# Reshaping a nanobody against a DUF4258 protein

The starting design is a 124-residue nanobody whose three binding loops all reach its target, a DUF4258 domain-containing protein from Xanthobacter autotrophicus. Every structure here is a prediction, and each effect on binding is computed from how well the modelled interface fits, not measured.

Target: MTKGPVRLSRHAEVAAREREIERDWIERGIVAPDWEAADDGDPSLRRVYVAVPERGGRILRVVYREDELGVFVVTVFLDRGARRP

Starting nanobody: QVQLVESGGGLVQAGDSLRVSCAGSGFTFDDYAMGWFRQAPGKEREFVASIYDDGTSFYADSVRGRFTISRDNAESMMYLQMNSLKPEDTAVYYCAAGLFDPSGDGYDDKVAYWGQGTQVTVSS

In silico complex, binder last:
């Protein structure tokens, strides 16, 4: 089941540009994450993690919510070298 | 010349409320996550709350339910409403701007700009 079009917040766009995170990696994390973090008290938010082979297996975290238009990405992060166990 | 200037700190009694403010200048306010950190004497600086451009907010467990973060992007202002204050809330409160996630997952992120801090003292 598709999640709809992916849109980025201003913070997420700046973060992706500054860290050279590709849109395709973000979408990959949303569709097929390697794992998802526990809820942080906001049930509307999803926190997903995906390894990025293009960056040596570094882990990308995507924080997003779903709405009637699709997926809204609040922010993205790329780890310093942590790897999935 | 990025500047973050905090205000509104002071001395209050346990159970009181206080609002601290942060004024940002010299950068595009909307592009950054904004946050509050605090440092008590002899302790490491710790995360308090953060807020993203869309209003999505995160809180440390120690303040959840008592503190409310907000921002006014048009005025380049951020606020922290602190209710039900406790003596352990005593600290210097720092405004921060960055591409950071204070969830503590060890990600390659950092605060880009820090304010000077404002003292909050809660007496019992």
């Amino acid at each position: 089941m598709t999640k709809g079009p992916v849109r980025l917040s201003r913070h997420a766009e700046v973060a992706a540009r500054e860290r050279e995170i590709e849109r395709d990696w973000i979408e990959r994390g949303i569709v097929a994450p390697d794992w998802e973090a526990a809820d942080d008290g906001d049930p509307s938010l999803r926190r997903v993690y995906v390894a990025v082979p293009e960056r040596g297996g570094r882990i990308l975290r995507v924080v997003y919510r779903e709405d009637e238009l699709g997926v809204f990405v609040v922010t993205v992060f790329l780890d310093r070298g942590a790897r999935r166990p | 010349q990025v500047q973050l200037v905090e205000s509104g700190g002071g001395l209050v009694q346990a159970g009181d409320s206080l609002r601290v403010s942060c004024a940002g200048s010299g950068f595009t306010f909307d592009d950054y996550a904004m946050g509050w950190f605090r440092q008590a004497p002899g302790k490491e600086r710790e995360f308090v709350a953060s807020i993203y451009d869309d209003g999505t907010s995160f809180y440390a467990d120690s303040v959840r339910g008592r503190f409310t973060i907000s921002r006014d992007n048009a005025e380049s202002m951020m606020y922290l409403q602190m209710n039900s204050l406790k003596p352990e809330d005593t600290a210097v409160y720092y405004c921060a701007a960055g591409l950071f996630d204070p969830s503590g997952d060890g990600y390659d992120d950092k605060v880009a700009y820090w304010g000077q801090g404002t003292q909050v003292t809660v007496s019992s």

Numbering runs sequentially along each chain, without an antibody scheme. In CDR1, Asp31 forms a salt bridge with Arg10 on a target helix. In CDR2, Asp53 hydrogen-bonds to the target's backbone at Arg10 and His11, while Tyr52 rests against its His11, Val74 and Thr75. CDR3 lays Leu99 along the helix and pairs Asp101, Asp108 and Asp109 with the target's Arg61, Arg80 and Arg19, respectively.

All substitutions are in the nanobody. Each variant is built on and compared with the working design, the best so far, which changes only when a variant improves on it.

## Tyr32Phe/Asp109Glu

What follows from removing a hydroxyl in CDR1 and lengthening an acid in CDR3? Binding is expected to stay about the same. Either ring at 32 only grazes the target's His11. Glu109 gives up the aspartate's contacts with target Arg19 and Phe77, which suggests they matter little here.

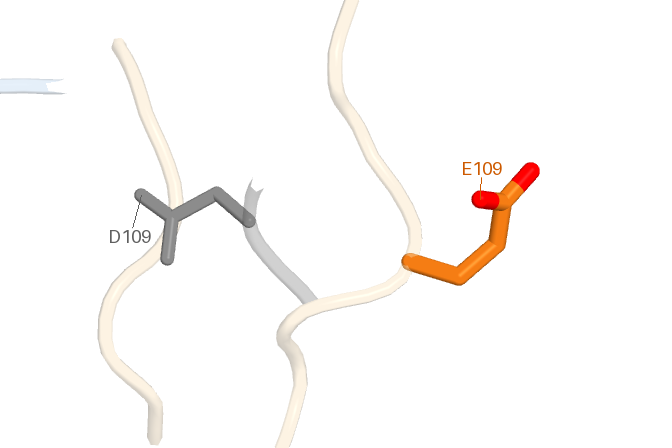
Asp109Glu, with the old binder laid onto the new pose and no target residue near enough to draw; close-ups show old side chains gray, new ones orange and target residues blue. In every panel, a dashed line is a polar contact in that particular model; some don't hold up in repeat predictions, and the text doesn't count them.

## Asp54Ser/Leu99Asp

What if an acid leaves CDR2 and another appears in CDR3? Little change is expected. Ser54 still touches the target's Phe72. Asp99 trades leucine's fit along the helix for hydrogen bonds to target His11 and Thr75 and a salt bridge with Arg19, apparently an even exchange.

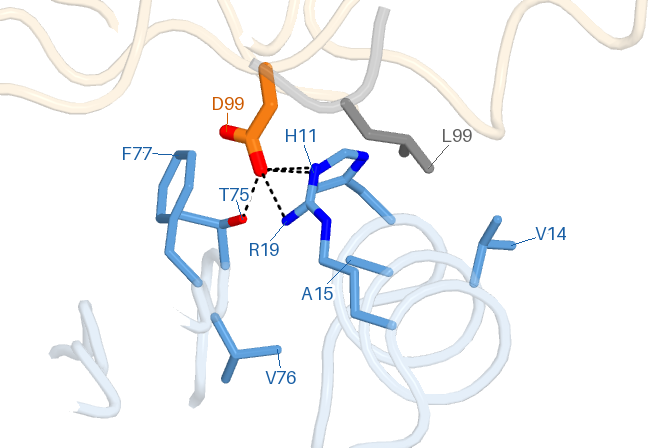
Leu99Asp amid the target's His11, Val14, Arg19, Thr75 and Phe77.

## Asp101Glu/Asp108Glu

Does it matter if two CDR3 acids each grow by a carbon? The pair is expected to make no real difference. Glu101 keeps the salt bridge to target Arg61 and reaches Phe77, but approaches the like-charged Asp79. Glu108 loses target Arg80, so gains and losses may cancel.

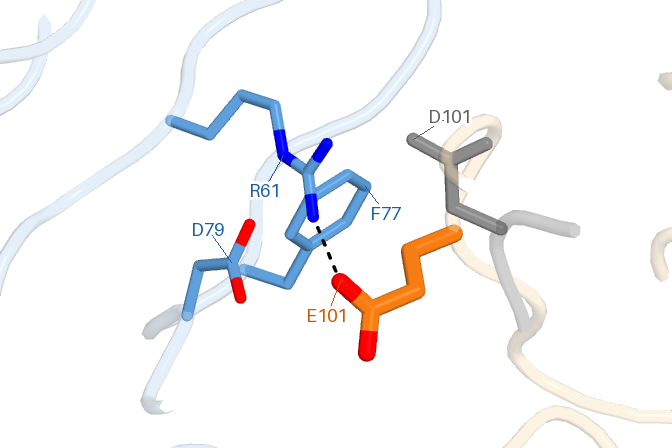
Asp101Glu beside the target's Arg61, Phe77 and Asp79.

## Asp53Met/Gly98Pro

How does the design take a methionine in CDR2 and a proline in CDR3? They are expected to hurt badly. No reliable pose emerges, so explanations are tentative. Methionine cannot reproduce Asp53's hydrogen bonds to the target backbone, and proline may distort the loop where Gly98 skimmed target His11.

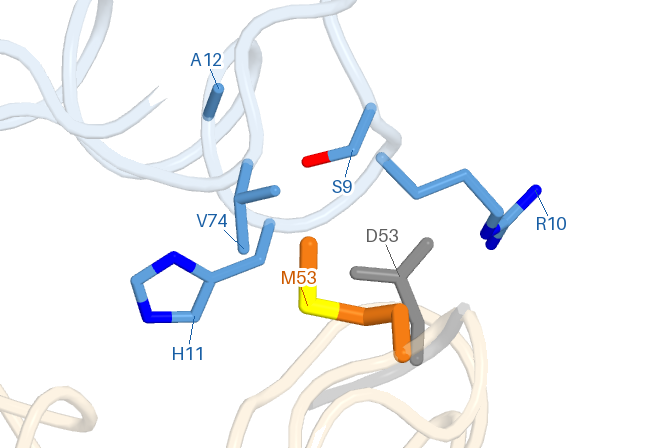
Asp53Met laid onto the earlier pose, near the target's Ser9, Arg10 and His11.

## Asp53Gly/Gly106Ile

What about moving a glycine, in effect, from CDR3 to CDR2? This is expected to hurt, and the variant cannot be placed with confidence. Gly53 has no side chain to bond with the target backbone. Gly106 made no lasting contact, but branched isoleucine could restrict the loop's shape.

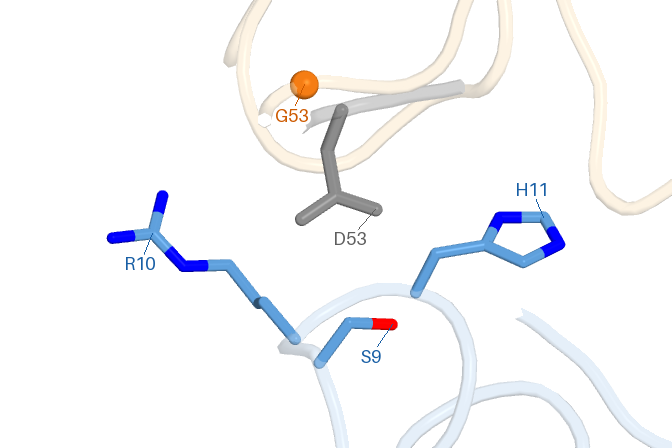
Asp53Gly next to the target's Ser9, Arg10 and His11.

## Asp31Pro/Phe58Lys

What do a proline in CDR1 and a lysine in CDR2 bring? Together they are expected to help, and this becomes the working design. Pro31 surrenders the salt bridge to target Arg10 but stays against Val14. Where Phe58 leaned on target Leu45, Lys58 pairs with Asp39 and touches Gly41. The pose shifts, and the nanobody's Tyr59 and Arg64 hydrogen-bond to that glycine's backbone. A positive charge plausibly suits this acidic target loop, though the credit cannot be divided.

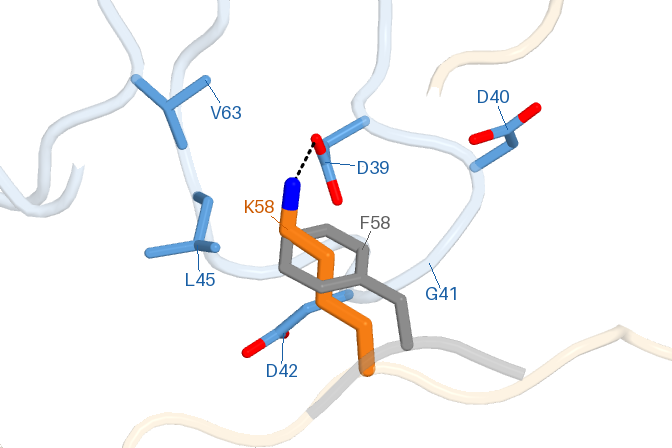
Phe58Lys by the target's Asp39, Gly41 and Leu45.

## Asp54Glu/Asp101Glu

What does lengthening one acid in CDR2 and one in CDR3 do now? The combination is expected to help and is carried forward. Glu54 keeps the contacts Asp54 now has with target Arg65 and Phe72, and adds Val74. As the pose shifts again, Glu101 leaves target Arg61 and the like-charged Asp39, forming a salt bridge with Arg19, hydrogen bonds to His11 and Thr75, and contact with Phe77. The same substitution was part of a neutral pair earlier, so its value seems to depend on its surroundings.

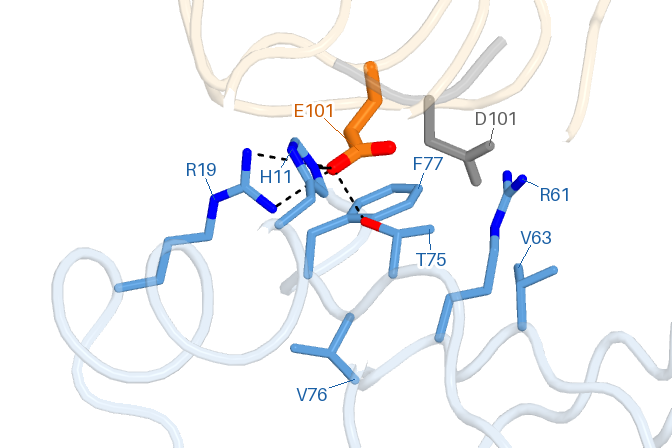
Asp101Glu among the target's His11, Arg19, Arg61, Thr75 and Phe77.

## Pro31Asp/Asp108Leu

Suppose aspartate returns to 31 while 108 becomes leucine: what then? The variant is expected to hurt binding. Asp31 regains the salt bridge to target Arg10 but lacks Pro31's backbone hydrogen bond to His11. The pose moves, and the nanobody's Asp53 also lets go of that histidine. Leu108 finds no partner, where aspartate brushed target Arg19, Phe77 and Arg80. One restored charge pair seems not to repay these losses.

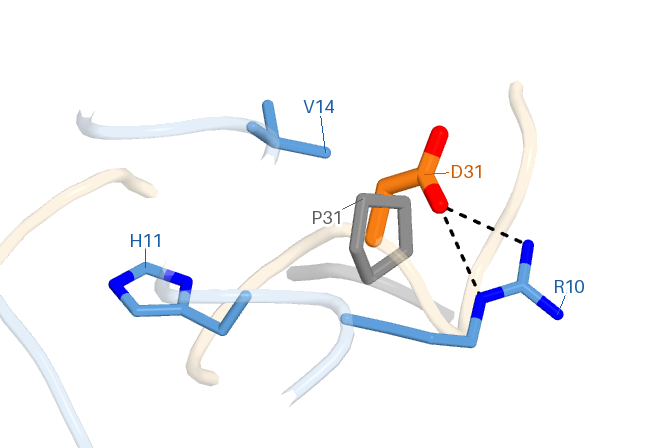
Pro31Asp against the target's Arg10, His11 and Val14.

## Tyr52Phe/Asp108Phe

How do phenylalanines fare at 52 and 108? They are expected to hurt severely. Phe52 keeps tyrosine's contacts with target His11, Val74 and Thr75, and Phe108 holds nothing, so the local contacts explain little. Elsewhere, Leu99 loses the target's Val14 and Arg19, and Glu101 its bond to His11, hinting that CDR3 is unsettled.

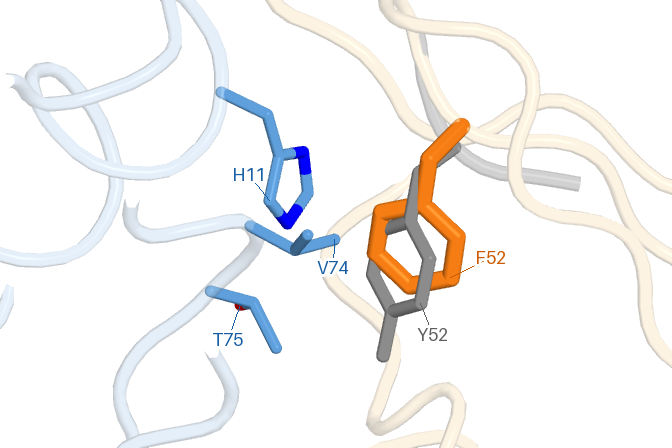
Tyr52Phe with the target's His11, Val74 and Thr75.

## Gly106Trp/Asp108Asn

What happens when CDR3 gains a large ring and loses a charge? This is expected to hurt greatly, and no dependable pose is found. Neither original residue gripped the target. Tryptophan may disrupt a turn that needs glycine, as isoleucine may have, but neither was tested alone.

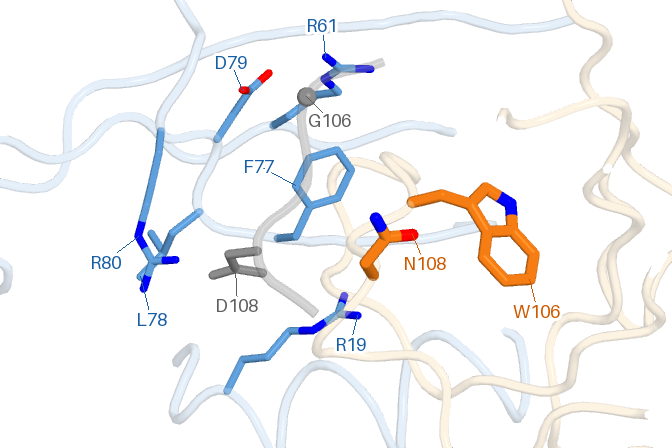
Gly106Trp/Asp108Asn laid onto the earlier pose, near the target's Arg19, Phe77, Asp79 and Arg80.

## Glu54Asp/Asp108Asn

And if Asn108 comes with a shorter acid at 54 instead? That pairing is expected to hurt. Asp54 retains target Phe72 but loses Arg65 and Val74, while Asn108 stays unengaged. The nanobody's Arg64 also loses its salt bridge to target Asp40. Aspartate could reach Arg65 in an earlier pose, so glutamate's length may matter particularly in this one.

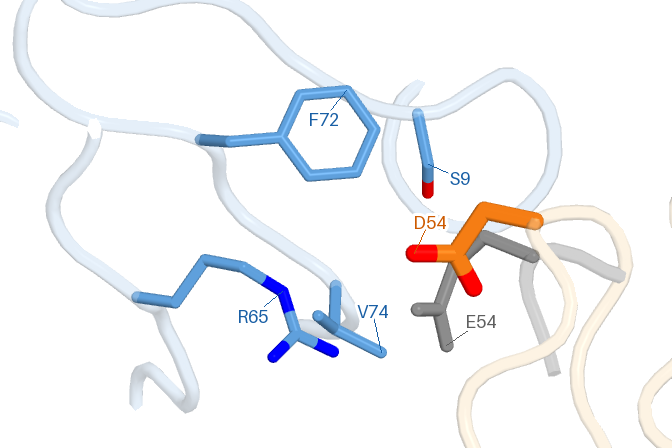
Glu54Asp near the target's Arg65, Phe72 and Val74.

## Asp30Ser/Pro31Asp

What comes of sliding CDR1's acid along by one position? The move is expected to hurt a great deal. Ser30 loses Asp30's salt bridge to target Arg10, and Asp31 does not take it over, touching only Val14. Proline's backbone bond to target His11 goes too. With Leu99 and Asp109 also releasing target Arg19, the grip on the helix appears to loosen at both ends.

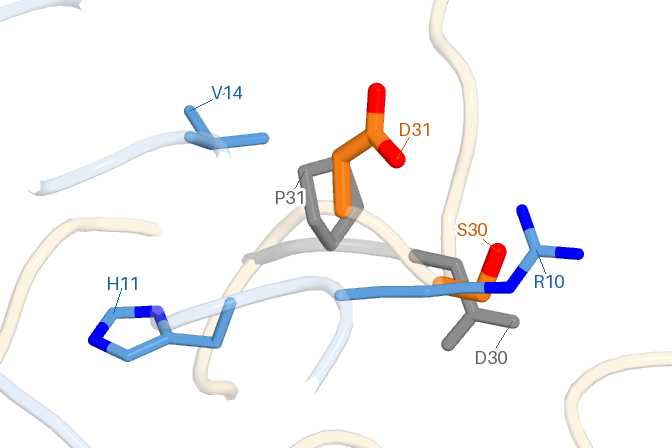
Asp30Ser/Pro31Asp facing the target's Arg10, His11 and Val14.

## Glu101Asp/Asp108Gly

What is the effect of trimming two CDR3 side chains? It is expected to hurt. Asp101 turns back to target Arg61 and still touches Thr75, but forfeits glutamate's links to His11, Arg19 and Phe77. Gly108 makes no stable contact. The shorter acid probably cannot span helix and strand, although the loss of Asp108 may contribute.

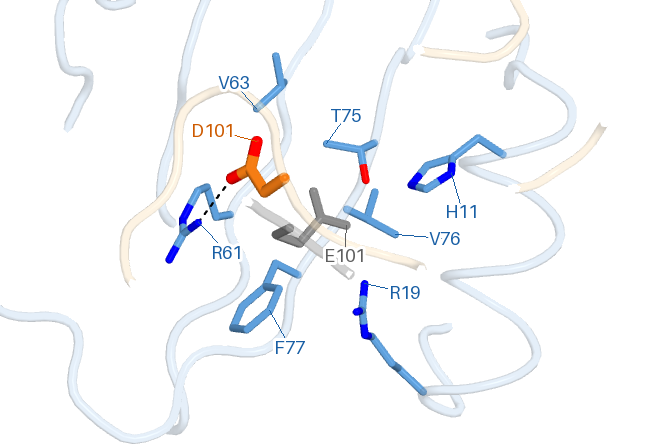
Glu101Asp between the target's His11, Arg19, Arg61 and Thr75.

## Ser57Lys/Ser103Asp

What if two serines take on opposite charges? These substitutions are expected to help, and both join the working design. Neither serine had a lasting contact, and Lys57 has none either. Asp103 forms salt bridges with target Arg47 and Arg61, which presumably outweigh the nearby negative charge of Asp39. The nanobody's Asp105 also gains backbone hydrogen bonds with target Asp79 and Arg80. The contacts point to Asp103, without excluding an indirect role for Lys57.

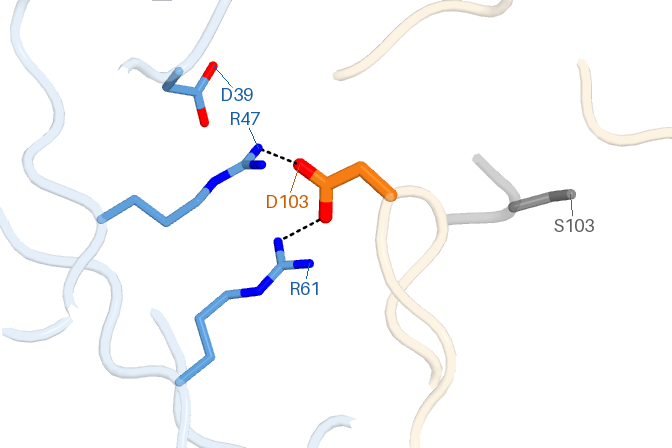
Ser103Asp, with the old binder laid onto the new pose, by the target's Asp39, Arg47 and Arg61.

## Leu99Asn/Gly104Tyr

How does CDR3 respond to an amide at 99 and a ring at 104? The two are expected to hurt. Asn99 hydrogen-bonds to target Glu18 and keeps the backbone bond with Arg19, but leaves Val14. Tyr104 settles against target Phe77 and Asp79, which glycine only skimmed, and bonds to Arg80's backbone. Meanwhile Pro31 loses target Val14 and Asp103 its backbone bond with Arg61, so the additions may come at the expense of the existing fit.

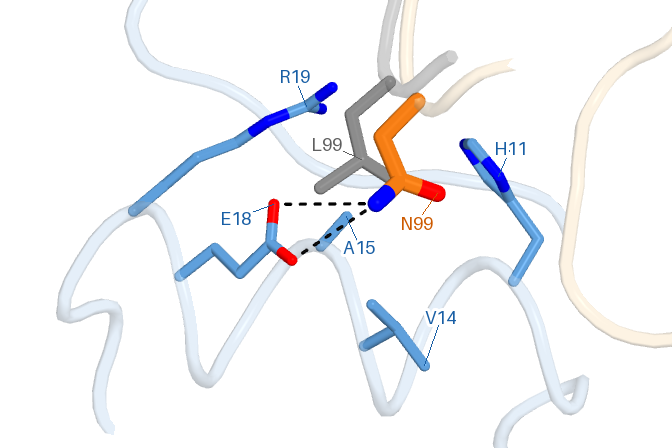
Leu99Asn along the target's Val14, Glu18 and Arg19.

## Phe100Tyr/Tyr107Phe

Does it matter which CDR3 ring carries a hydroxyl? The swap is expected to hurt heavily. Tyr107 lay against target Arg58, Leu78, Asp79 and Arg80, with a backbone bond to Leu78; Phe107 holds none of these. Position 100 merely shifts a glancing touch from target Arg19 to His11. The pose changes and both Glu54 and Glu101 lose partners, suggesting a disturbance well beyond the hydroxyls.

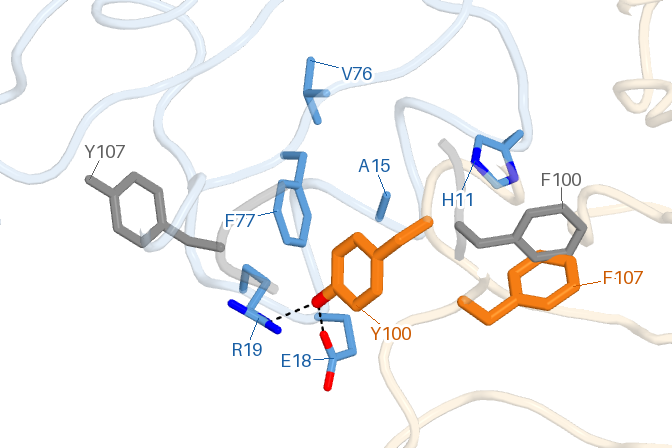
Phe100Tyr/Tyr107Phe, with the old binder laid onto the new pose, near the target's His11, Arg19 and Phe77.

## Asp53Asn/Asp103Trp

What happens when two acids give way to an amide and an indole? Binding is expected to be hurt considerably. Despite its similar shape, Asn53 loses the hydrogen bonds to the target backbone at Arg10 and His11. Trp103 spreads over target Leu45, Arg47, Val63 and Thr75 but cannot form salt bridges, and Glu101 is drawn away from target His11 and Arg19. Broad contact seems a poor replacement for matched charges.

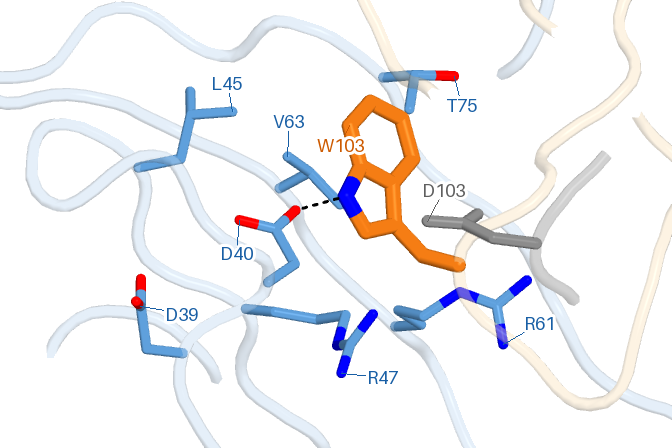
Asp103Trp among the target's Leu45, Arg47, Arg61, Val63 and Thr75.

## Ala33Pro/Asp103Glu

What of a proline at 33 with a longer acid at 103? This variant is expected to hurt sharply. Pro33 touches target His11 but loses alanine's backbone hydrogen bond, perhaps because proline has no amide hydrogen. Glu103 keeps the charge yet engages neither target Arg47 nor Arg61, so geometry appears to matter as much as charge.

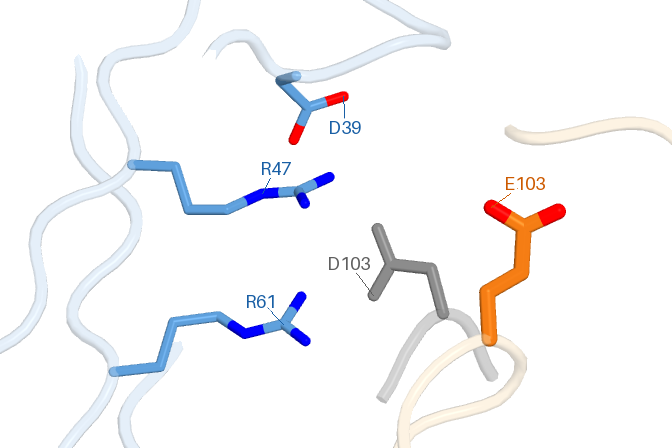
Asp103Glu with the target's Asp39, Arg47 and Arg61.

## What this target asks of a binder

The best design overall carries Asp31Pro/Asp54Glu/Ser57Lys/Phe58Lys/Asp101Glu/Ser103Asp. Its interface is predicted with confidence, and it is expected to bind far better than the starting nanobody.

Final nanobody: QVQLVESGGGLVQAGDSLRVSCAGSGFTFDPYAMGWFRQAPGKEREFVASIYDEGTKKYADSVRGRFTISRDNAESMMYLQMNSLKPEDTAVYYCAAGLFEPDGDGYDDKVAYWGQGTQVTVSS

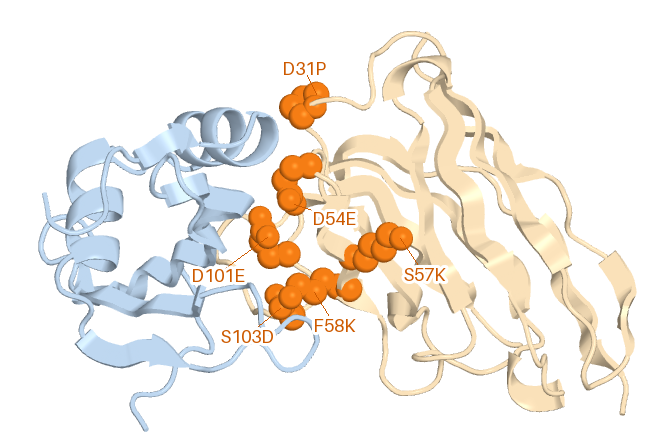
The final complex, with the target pale blue, the nanobody pale orange and side chains that differ from the start as orange spheres.

Because substitutions came in pairs, individual preferences remain inferences. The predictions favor acids of suitable length facing the target's arginines: Asp30 for Arg10, Glu54 for Arg65, Glu101 for Arg19, Asp103 for Arg47 and Arg61, and Asp105 for Arg80. The target's acidic loop calls for the opposite charge, with Lys58 meeting Asp39.

They also favor a close fit around target His11, using the backbones of Pro31 and Ala33, the ring of Tyr52 and the carboxylate of Asp53. Leu99 covers target Val14, although aspartate was tolerated there early on, and Tyr107 holds the target from Leu78 to Arg80.

The changes to avoid, on these predictions, are replacing Asp53, putting bulk at Gly104 or Gly106, and removing the charge at 108, even though that residue makes little contact. Seemingly mild swaps at the main contacts, such as aspartate for glutamate or phenylalanine for tyrosine, also deserve caution, since the modelled interface appears sensitive to reach and loop shape.